User: The target is 7,8-dihydroneopterin aldolase: MPSSAPRSTPDRITVHGLTGHGYHGVYPPEREHGQTFRVDAVLELDTAPAAAGDDLTLTVHYGELAQQLHALLVGEPVDLLETLAQRLADCCLAYPVVDAVEITVHKPEVDLGVPADDVTVAIRRERQ

The starting nanobody is: QVQLVESGGGLVQPGGSLRLSCAASGFTFSYSFMTWVRQAPGKGPEWIATILPNDFAQYDDSTKGRFTISRDNAKNTLYLQMTSLKPEDTALYYCAKVRLPVEPGSLDNIDYRGPGTQVTVSS

Predicted starting complex, target first:
């Protein structure tokens, strides 16, 4: 008999470390020269229906998703990493089976004037 | 001012081929999601294919394998190569600049579209 409430983390699909050269940012050298952006996308869904029937239509085609996310990184520049992260989340949530997504956008080439490896923006969005 | 102008339509026999072109201006073409749409008389618009800024292409199942979307960023031109044409492919074909495609095949995110070019597949 299952318990009255689930106690585990939801199933996840992760697109980890997806990179693209983009021109996002407000600072003029960022817009002129661009930089590498790195993205982690963690999708929350129930994988059991797809696995039960070996049915691709009940899950996320992560190859296609990766192409869509990459297209955003290399596409039209936005001013804020928060805006970029929101657009990436919207792509993931366009898959009806995805209940929630966590997006982390990295700027590993950022120059802060002090030593740092990276600057990130991380967001979580849930299906409404 | 955004402008999209299609060309290359015409009359063709079943089994034939055509290449449609869409000349674009007024926006940064290489950053854009570009889409082909068709509309037959008495029917609603039908999504055909979208090409993304990284040149990844997505297709409607009914034309997949027969139609190929492509673009030339140096010429600001979008293409649709159509082969193995059937009478049911008869329609007005137009290109569109789209915002982020929320779902493949959605027509709700079209920003601008051209006037179209007629394709007629008939004996």
């Amino acid at each position: 008999m299952p318990s009255s409430a689930p106690r585990s983390t939801p199933d996840r699909i992760t697109v980890h470390g997806l990179t693209g050269h983009g021109y996002h940012g407000v600072y003029p050298p960022e817009r002129e020269h661009g930089q590498t952006f790195r993205v982690d996308a963690v999708l929350e869904l129930d994988t059991a229906p797809a696995a039960a029937g070996d049915d691709l239509t009940l899950t996320v085609h992560y190859g296609e998703l990766a192409q869509q996310l990459h297209a955003l990184l290399v596409g039209e520049p936005v001013d804020l990493l928060e805006t970029l992260a929101q657009r990436l989340a919207d792509c993931c949530l366009a898959y009806p089976v995805v209940d929630a997504v966590e997006i982390t956008v990295h700027k590993p080439e950022v120059d802060l004037g002090v030593p740092a490896d990276d600057v990130t923006v991380a967001i979580r969005r849930e299906r409404q | 001012q955004v402008q999209l102008v299609e060309s290359g339509g015409g009359l063709v026999q079943p089994g034939g081929s055509l290449r449609l072109s869409c000349a674009a201006s007024g926006f940064t073409f290489s950053y854009s999601f570009m889409t082909w749409v068709r509309q037959a008389p008495g029917k609603g618009p039908e999504w055909i294919a979208t090409i993304l800024p990284n040149d990844f292409a997505q297709y409607d199942d009914s034309t997949k394998g027969r139609f190929t979307i492509s673009r030339d960023n140096a010429k600001n031109t979008l293409y649709l190569q159509m082969t193995s044409l059937k009478p049911e492919d008869t329609a007005l074909y137009y290109c569109a600049k789209v915002r982020l495609p929320v779902e493949p095949g959605s027509l709700d995110n079209i920003d601008y579209r051209g006037p179209g070019t007629q394709v007629t597949v008939s004996s």

Where do they meet?

Expert: On a mostly helical patch of the target. All structures and outcomes here are computed predictions, not assay results. Numbering runs sequentially along each chain, with no antibody scheme.

In the binder's CDR1, Y31 lies against the target's G75, E76 and P77 loop, and F33 against target L72. In CDR2, L52 meets target Q68 and A71, P53 meets target G75, and F56 covers target E64 and Q67. Binder N54 rests on target A71 and hydrogen-bonds to target H70 and to the side chain and backbone of target Q67. In CDR3, L100 contacts target L72 and R87.

User: Classify the N54D variant as affinity-enhancing, affinity-reducing or neutral.

Expert: Strongly affinity-reducing, by prediction. Asparagine's amide can both donate and accept hydrogen bonds, whereas aspartate is charged and normally only accepts. That probably breaks the bonding to target Q67 and H70, though no reliable bound structure emerges to show it. The starting design remains the reference, meaning the best so far.

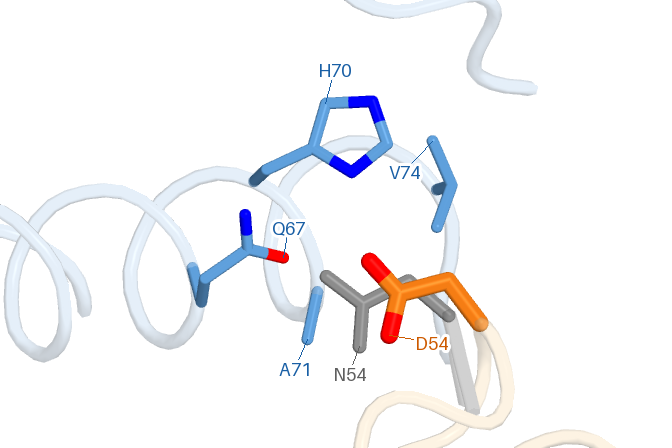
N54D beside target Q67, H70, A71 and V74, with the old side chain gray, the new one orange and target residues blue. Throughout, dashed lines are the polar contacts of just the one model drawn; the text follows the consensus of the predictions, so the two can differ.

User: Predict the direction in which E103Y shifts affinity.

Expert: Upward; affinity is predicted to rise. In CDR3, E103 only grazes target A94, while tyrosine settles against target A94, Y95 and P96. An uncharged side chain plausibly suits this fairly nonpolar patch better than a carboxylate does. E103Y is carried into the reference.

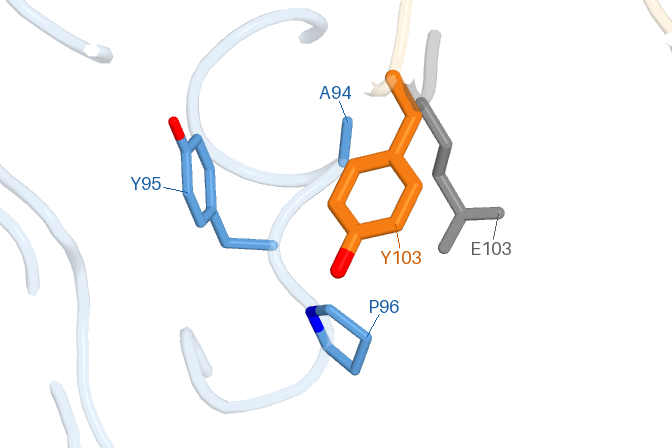
E103Y with target A94, Y95 and P96.

User: What's the binding outcome of N54I?

Expert: A large predicted reduction, so the reference stands. The variant cannot be placed on the target with confidence. Isoleucine's branched hydrocarbon has no way to replace the amide's hydrogen bonds to target Q67 and H70, which is the likely cost.

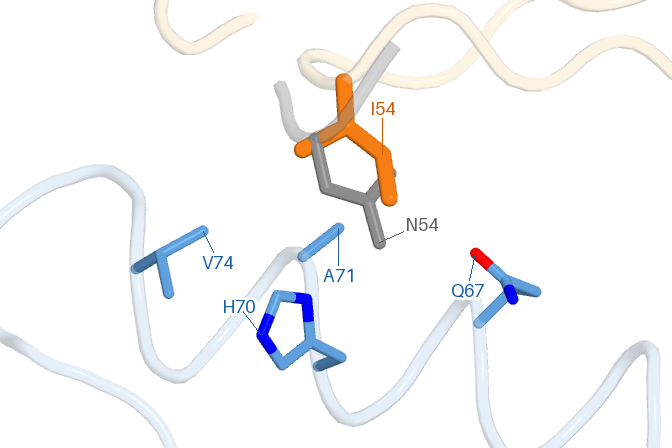
N54I with target Q67, H70, A71 and V74.

User: Is F56S/P101A likely to strengthen binding?

Expert: No, it is predicted to weaken it greatly, and neither change is kept. In the reference, binder F56 covers target E64 and Q67, and P101 in CDR3 leans on target D90. The variant yields no dependable pose. Losing the ring's surface or proline's rigidity could each matter, but their effects can't be separated here.

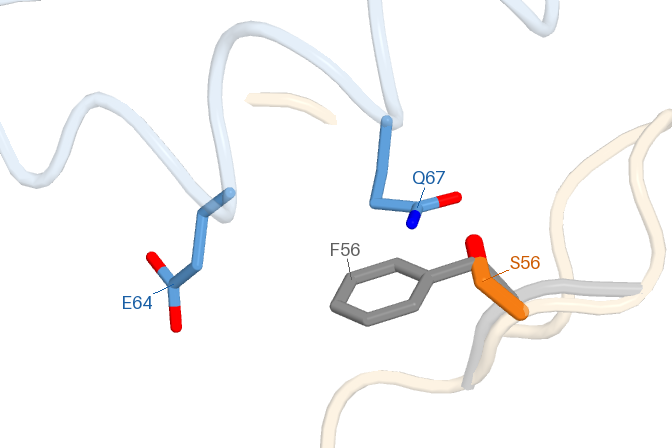
F56S, with the variant laid onto the earlier design's pose, near target E64 and Q67.

User: Imagine a binder that differs from the reference only by L100M. How would its affinity compare?

Expert: Comparable, with predicted affinity roughly unchanged. In this reference, the CDR3 leucine sits against target L72, while methionine just brushes target R87. A flexible hydrophobic chain of similar size seems tolerated without adding anything, so L100 stays.

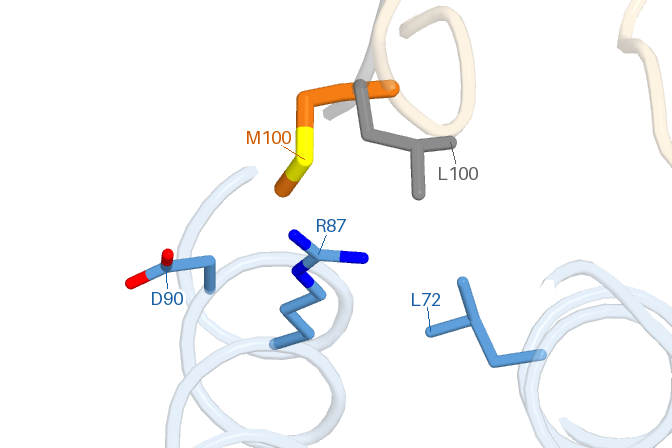
L100M with target L72, R87 and D90.

User: Assume Y31F/F56N is introduced. Is binding predicted to drop?

Expert: Yes, it is predicted to drop. Binder F31 keeps tyrosine's contacts with target G75, E76 and P77. Binder N56 still meets target Q67 but no longer reaches target E64. Nearby, binder L52 gains contact with target Q67, while binder N54 loses its bond to that residue's side chain. This points toward F56N as the cause, without isolating it. The reference is unchanged.

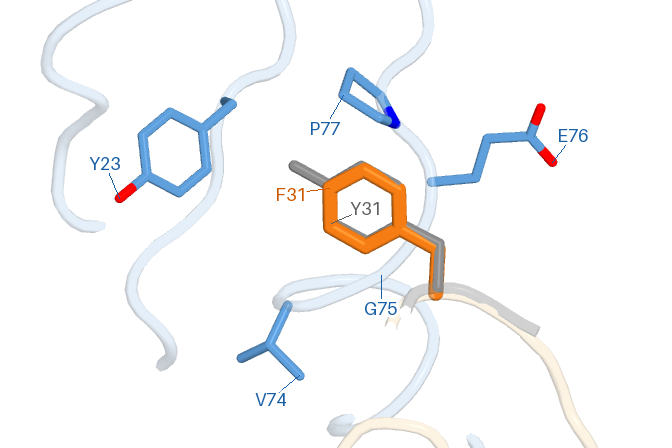
Y31F with target Y23, G75, E76 and P77.

User: How would you classify Y31R/S32A: enhancing, reducing or neutral?

Expert: Affinity-enhancing, as modelled. In CDR1, R31 keeps contact with target G75 and E76, trades target P77 for Y23, and forms a backbone-to-backbone hydrogen bond with E76. Binder A32 lightly touches that glutamate, where serine has no lasting contact.

Elsewhere, binder K97 gains a salt bridge to target E76, and binder Q58 packs against and hydrogen-bonds to target Q68. Binder L100 and P101 lose contact with target L72 and D90, respectively. Closer engagement of the acidic loop may outweigh those losses, though neither change can take the credit alone. Both join the reference.

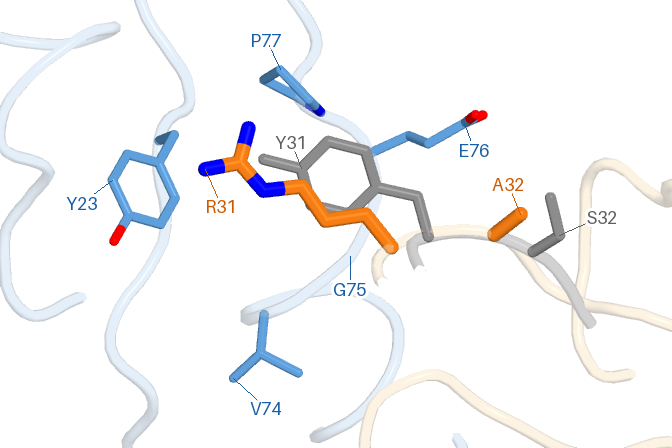
Y31R/S32A with target Y23, G75, E76 and P77.

User: Which way does G105Y shift affinity?

Expert: Upward, according to the prediction. Neither glycine nor tyrosine at this CDR3 position holds a contact with the target, so the contacts don't explain the gain. Replacing a flexible glycine might steady the loop, but that is conjecture. The reference now includes G105Y.

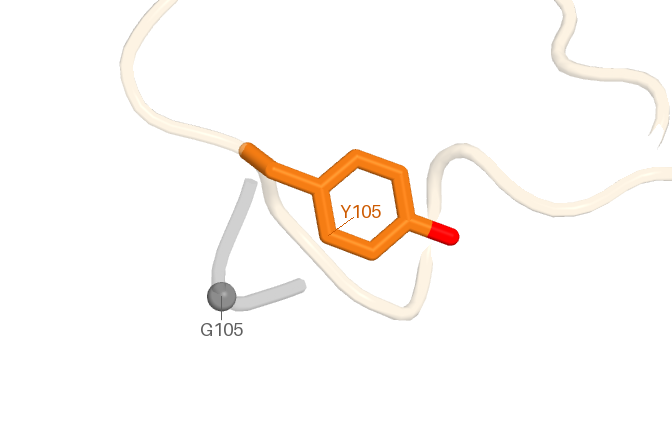
G105Y, with the old binder laid onto the new pose and no target residue close enough to draw.

User: What's the outcome for N54W/F56L?

Expert: A large reduction in predicted binding, with no trustworthy bound arrangement. Tryptophan is probably too bulky for the place asparagine fills by target Q67, H70 and A71, and leucine offers target E64 and Q67 less flat surface than phenylalanine. Either could contribute, and neither is kept.

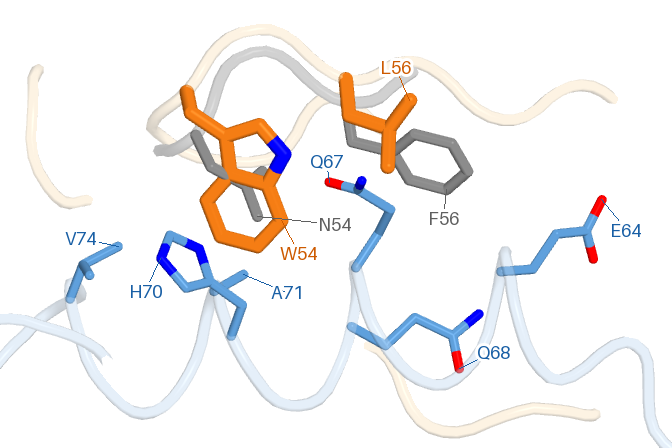
N54W/F56L, laid onto the earlier design's pose, near target E64, Q67, H70 and A71.

User: Is L107I likely to strengthen binding?

Expert: No, it is expected to be neutral. This CDR3 position makes no sustained target contact with either isomer, so moving the branch point seems to matter little. L107 stays.

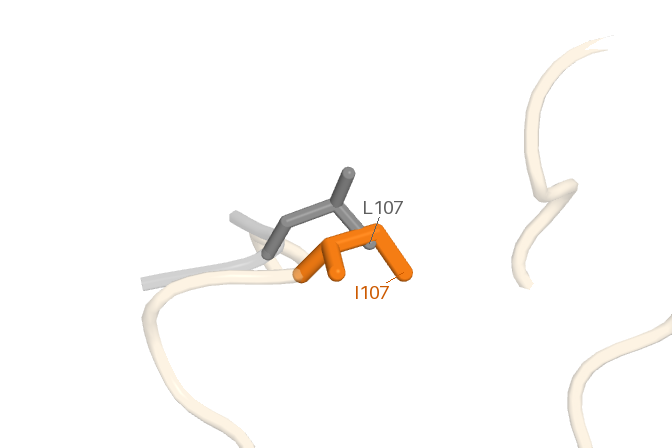
L107I, with no target residue near enough to draw.

User: Imagine the reference with only S106L added. How would its affinity compare?

Expert: About the same, by prediction. Neither serine nor leucine at this CDR3 position engages the target steadily, so the added hydrophobic surface apparently finds no partner. The reference keeps S106.

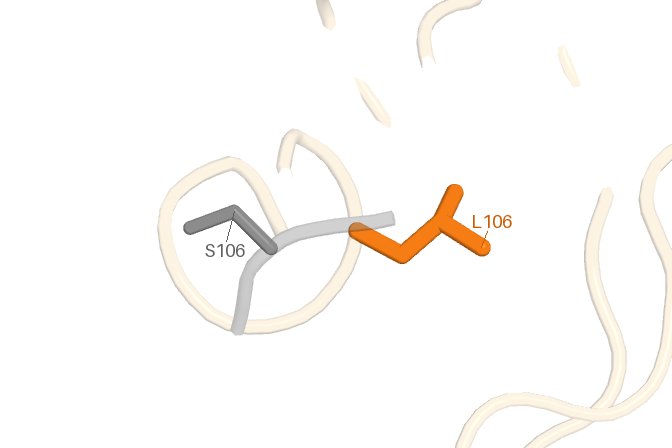
S106L, with no target residue within drawing range.

User: Assume F27N/F33Y is introduced. Is binding predicted to drop?

Expert: Yes, a drop is predicted, and both CDR1 changes are left behind. Binder N27 loses phenylalanine's faint contact with target E76. Binder Y33 keeps target A71 but exchanges target L72 for G75. The added hydroxyl may fit poorly by the leucine, or losing F27 may unsettle CDR1; the pair doesn't distinguish these.

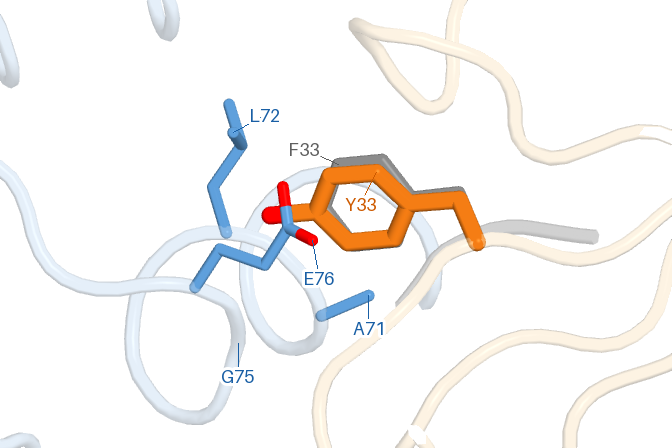
F33Y with target A71, L72, G75 and E76.

User: Classify L100I as enhancing, reducing or neutral.

Expert: Affinity-reducing in the prediction. Isoleucine contacts target R87 and D90, as leucine does in the current reference. Over in CDR2, however, P53 loses target G75 and N54 loses target A71. Since methionine is tolerated here in an earlier reference, branching next to the backbone may be what shifts the binder's seating. L100 is retained.

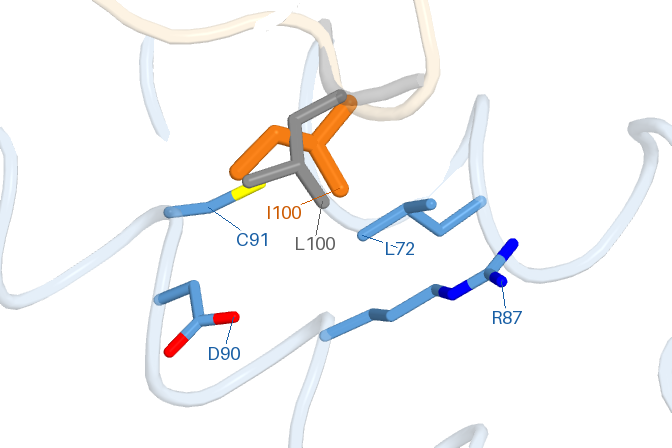
L100I with target L72, R87, D90 and C91.

User: In which direction does A57L/Y103T move affinity?

Expert: Neither; computed affinity is about level, and the reference stands. Position 57 in CDR2 has no stable target contact before or after. Binder Y103 by now only skims target E64, Q68, A94 and Y95, and threonine skims Q68 and A94. Binder L100 gains target L72, while binder V102 loses target C91 and A94. The earlier benefit of E103Y may thus owe more to removing glutamate than to adding a ring, though A57L clouds the comparison.

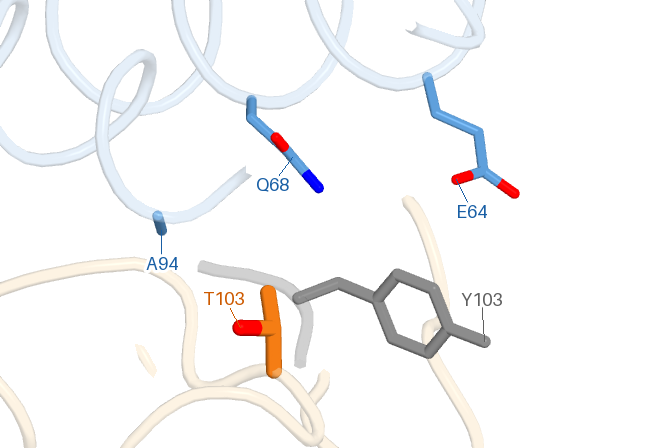
Y103T with target E64, Q68 and A94.

User: What's the binding outcome of T28M/F56S?

Expert: A predicted reduction. In CDR1, M28 reaches target P77, where threonine only grazes target E76. Binder S56 hydrogen-bonds to target Q67 in place of the ring's packing on E64 and Q67.

CDR2 also rearranges: L52 moves from target Q68 to Q67, P53 moves from target G75 to A71, Q58 gains target E64, and N54 loses its bond to the backbone of target Q67. As with Y31F/F56N, losing the ring coincides with disturbed bonding at N54, suggesting that F56 braces its neighbour. Neither change is kept.

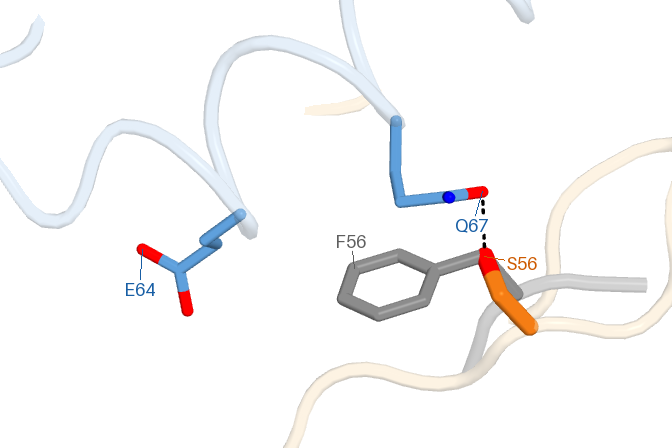
F56S with target E64 and Q67.

User: Is P101L likely to strengthen binding?

Expert: No, it is predicted to weaken it. In the reference, binder P101 nestles among target Q68, L72 and C91, of which leucine retains only Q68. Binder L100 also loses target D90, and binder V102 loses target C91 and A94. Proline probably shapes this stretch of CDR3 to fit the helices, and it stays.

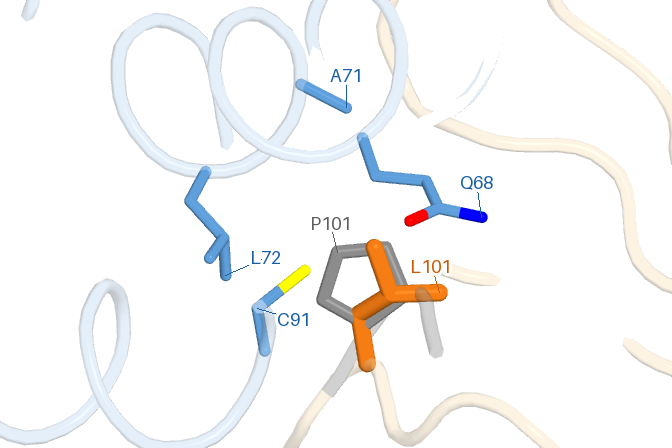
P101L with target Q68, A71, L72 and C91.

User: Imagine a version differing only by N54L. How would its affinity compare?

Expert: Far lower than the reference, as computed, so N54 remains. Leucine is close to asparagine in size, yet it merely brushes target H70, giving up the hydrogen bonds to target Q67 and H70 and the contact with A71. Binder P53 and F56 also lose target G75 and E64, respectively. Size alone appears insufficient at this polar site.

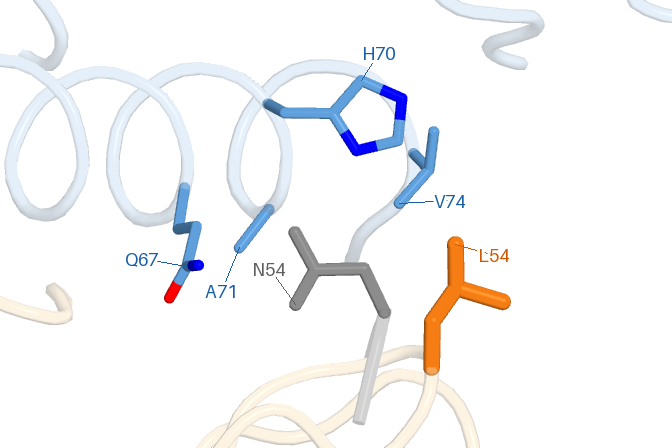
N54L with target Q67, H70, A71 and V74.

User: Assume R31Y/R99E is introduced. Is binding predicted to drop?

Expert: Yes, it is predicted to drop steeply. Binder Y31 regains target P77 but loses target Y23 and the backbone bond to E76. In CDR3, R99 forms a salt bridge with target D90 despite lying near the positive target R87; E99 has a backbone hydrogen bond to R87 instead. Binder K97 loses its salt bridge to target E76, and binder V102 loses target C91. Weaker pairing with the target's acidic residues is a plausible cause, but neither change is isolated. The reference holds.

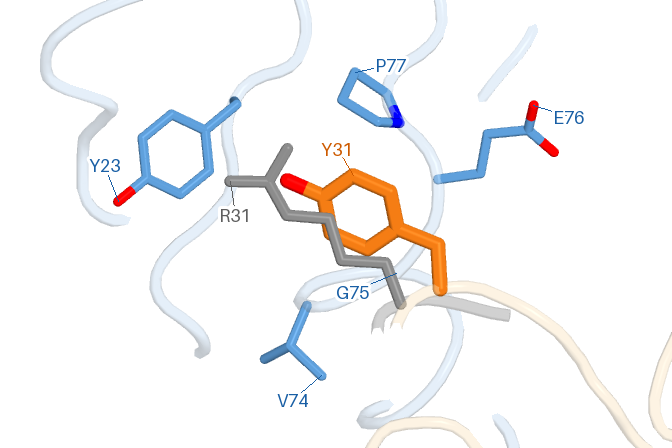
R31Y with target Y23, G75, E76 and P77.

User: Which design comes out best overall?

Expert: The one carrying Y31R/S32A/E103Y/G105Y. Its predicted binding is far better than the starting design's, and its interface is modelled with confidence.

Its sequence is: QVQLVESGGGLVQPGGSLRLSCAASGFTFSRAFMTWVRQAPGKGPEWIATILPNDFAQYDDSTKGRFTISRDNAKNTLYLQMTSLKPEDTALYYCAKVRLPVYPYSLDNIDYRGPGTQVTVSS

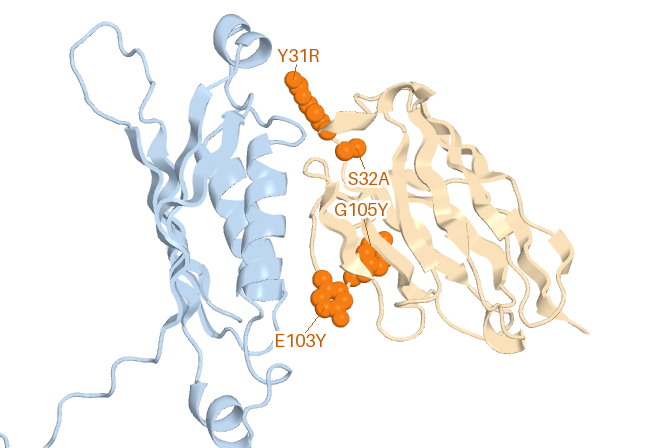
The whole final complex, with the target pale blue, the binder pale orange and side chains that differ from the start as orange spheres.

User: What does this target want from a binder?

Expert: In CDR2, the predictions favor asparagine at 54, whose small neutral amide bonds to target Q67 and H70. They also favor phenylalanine at 56 over target E64 and Q67, although its replacements all come paired with other changes. Binder F33, L52 and P53 supply nonpolar packing around target A71, L72 and G75.

Toward the acidic residues, they favor positive side chains: binder R31, together with A32, and K97 around target E76, and binder R99 at target D90. In CDR3, they favor leucine at 100, with methionine tolerated, followed by proline at 101 and a nonpolar V102 against target C91 and A94. An uncharged residue appears to suit binder position 103, and tyrosine is preferred to glycine at 105 for reasons the contacts don't reveal.

The predictions argue against acidic or hydrophobic replacements for binder N54, isoleucine at 100 and leucine at 101. Less directly, they also disfavor small polar residues at 56, tyrosine at 33, and giving up the arginines at 31 and 99 together.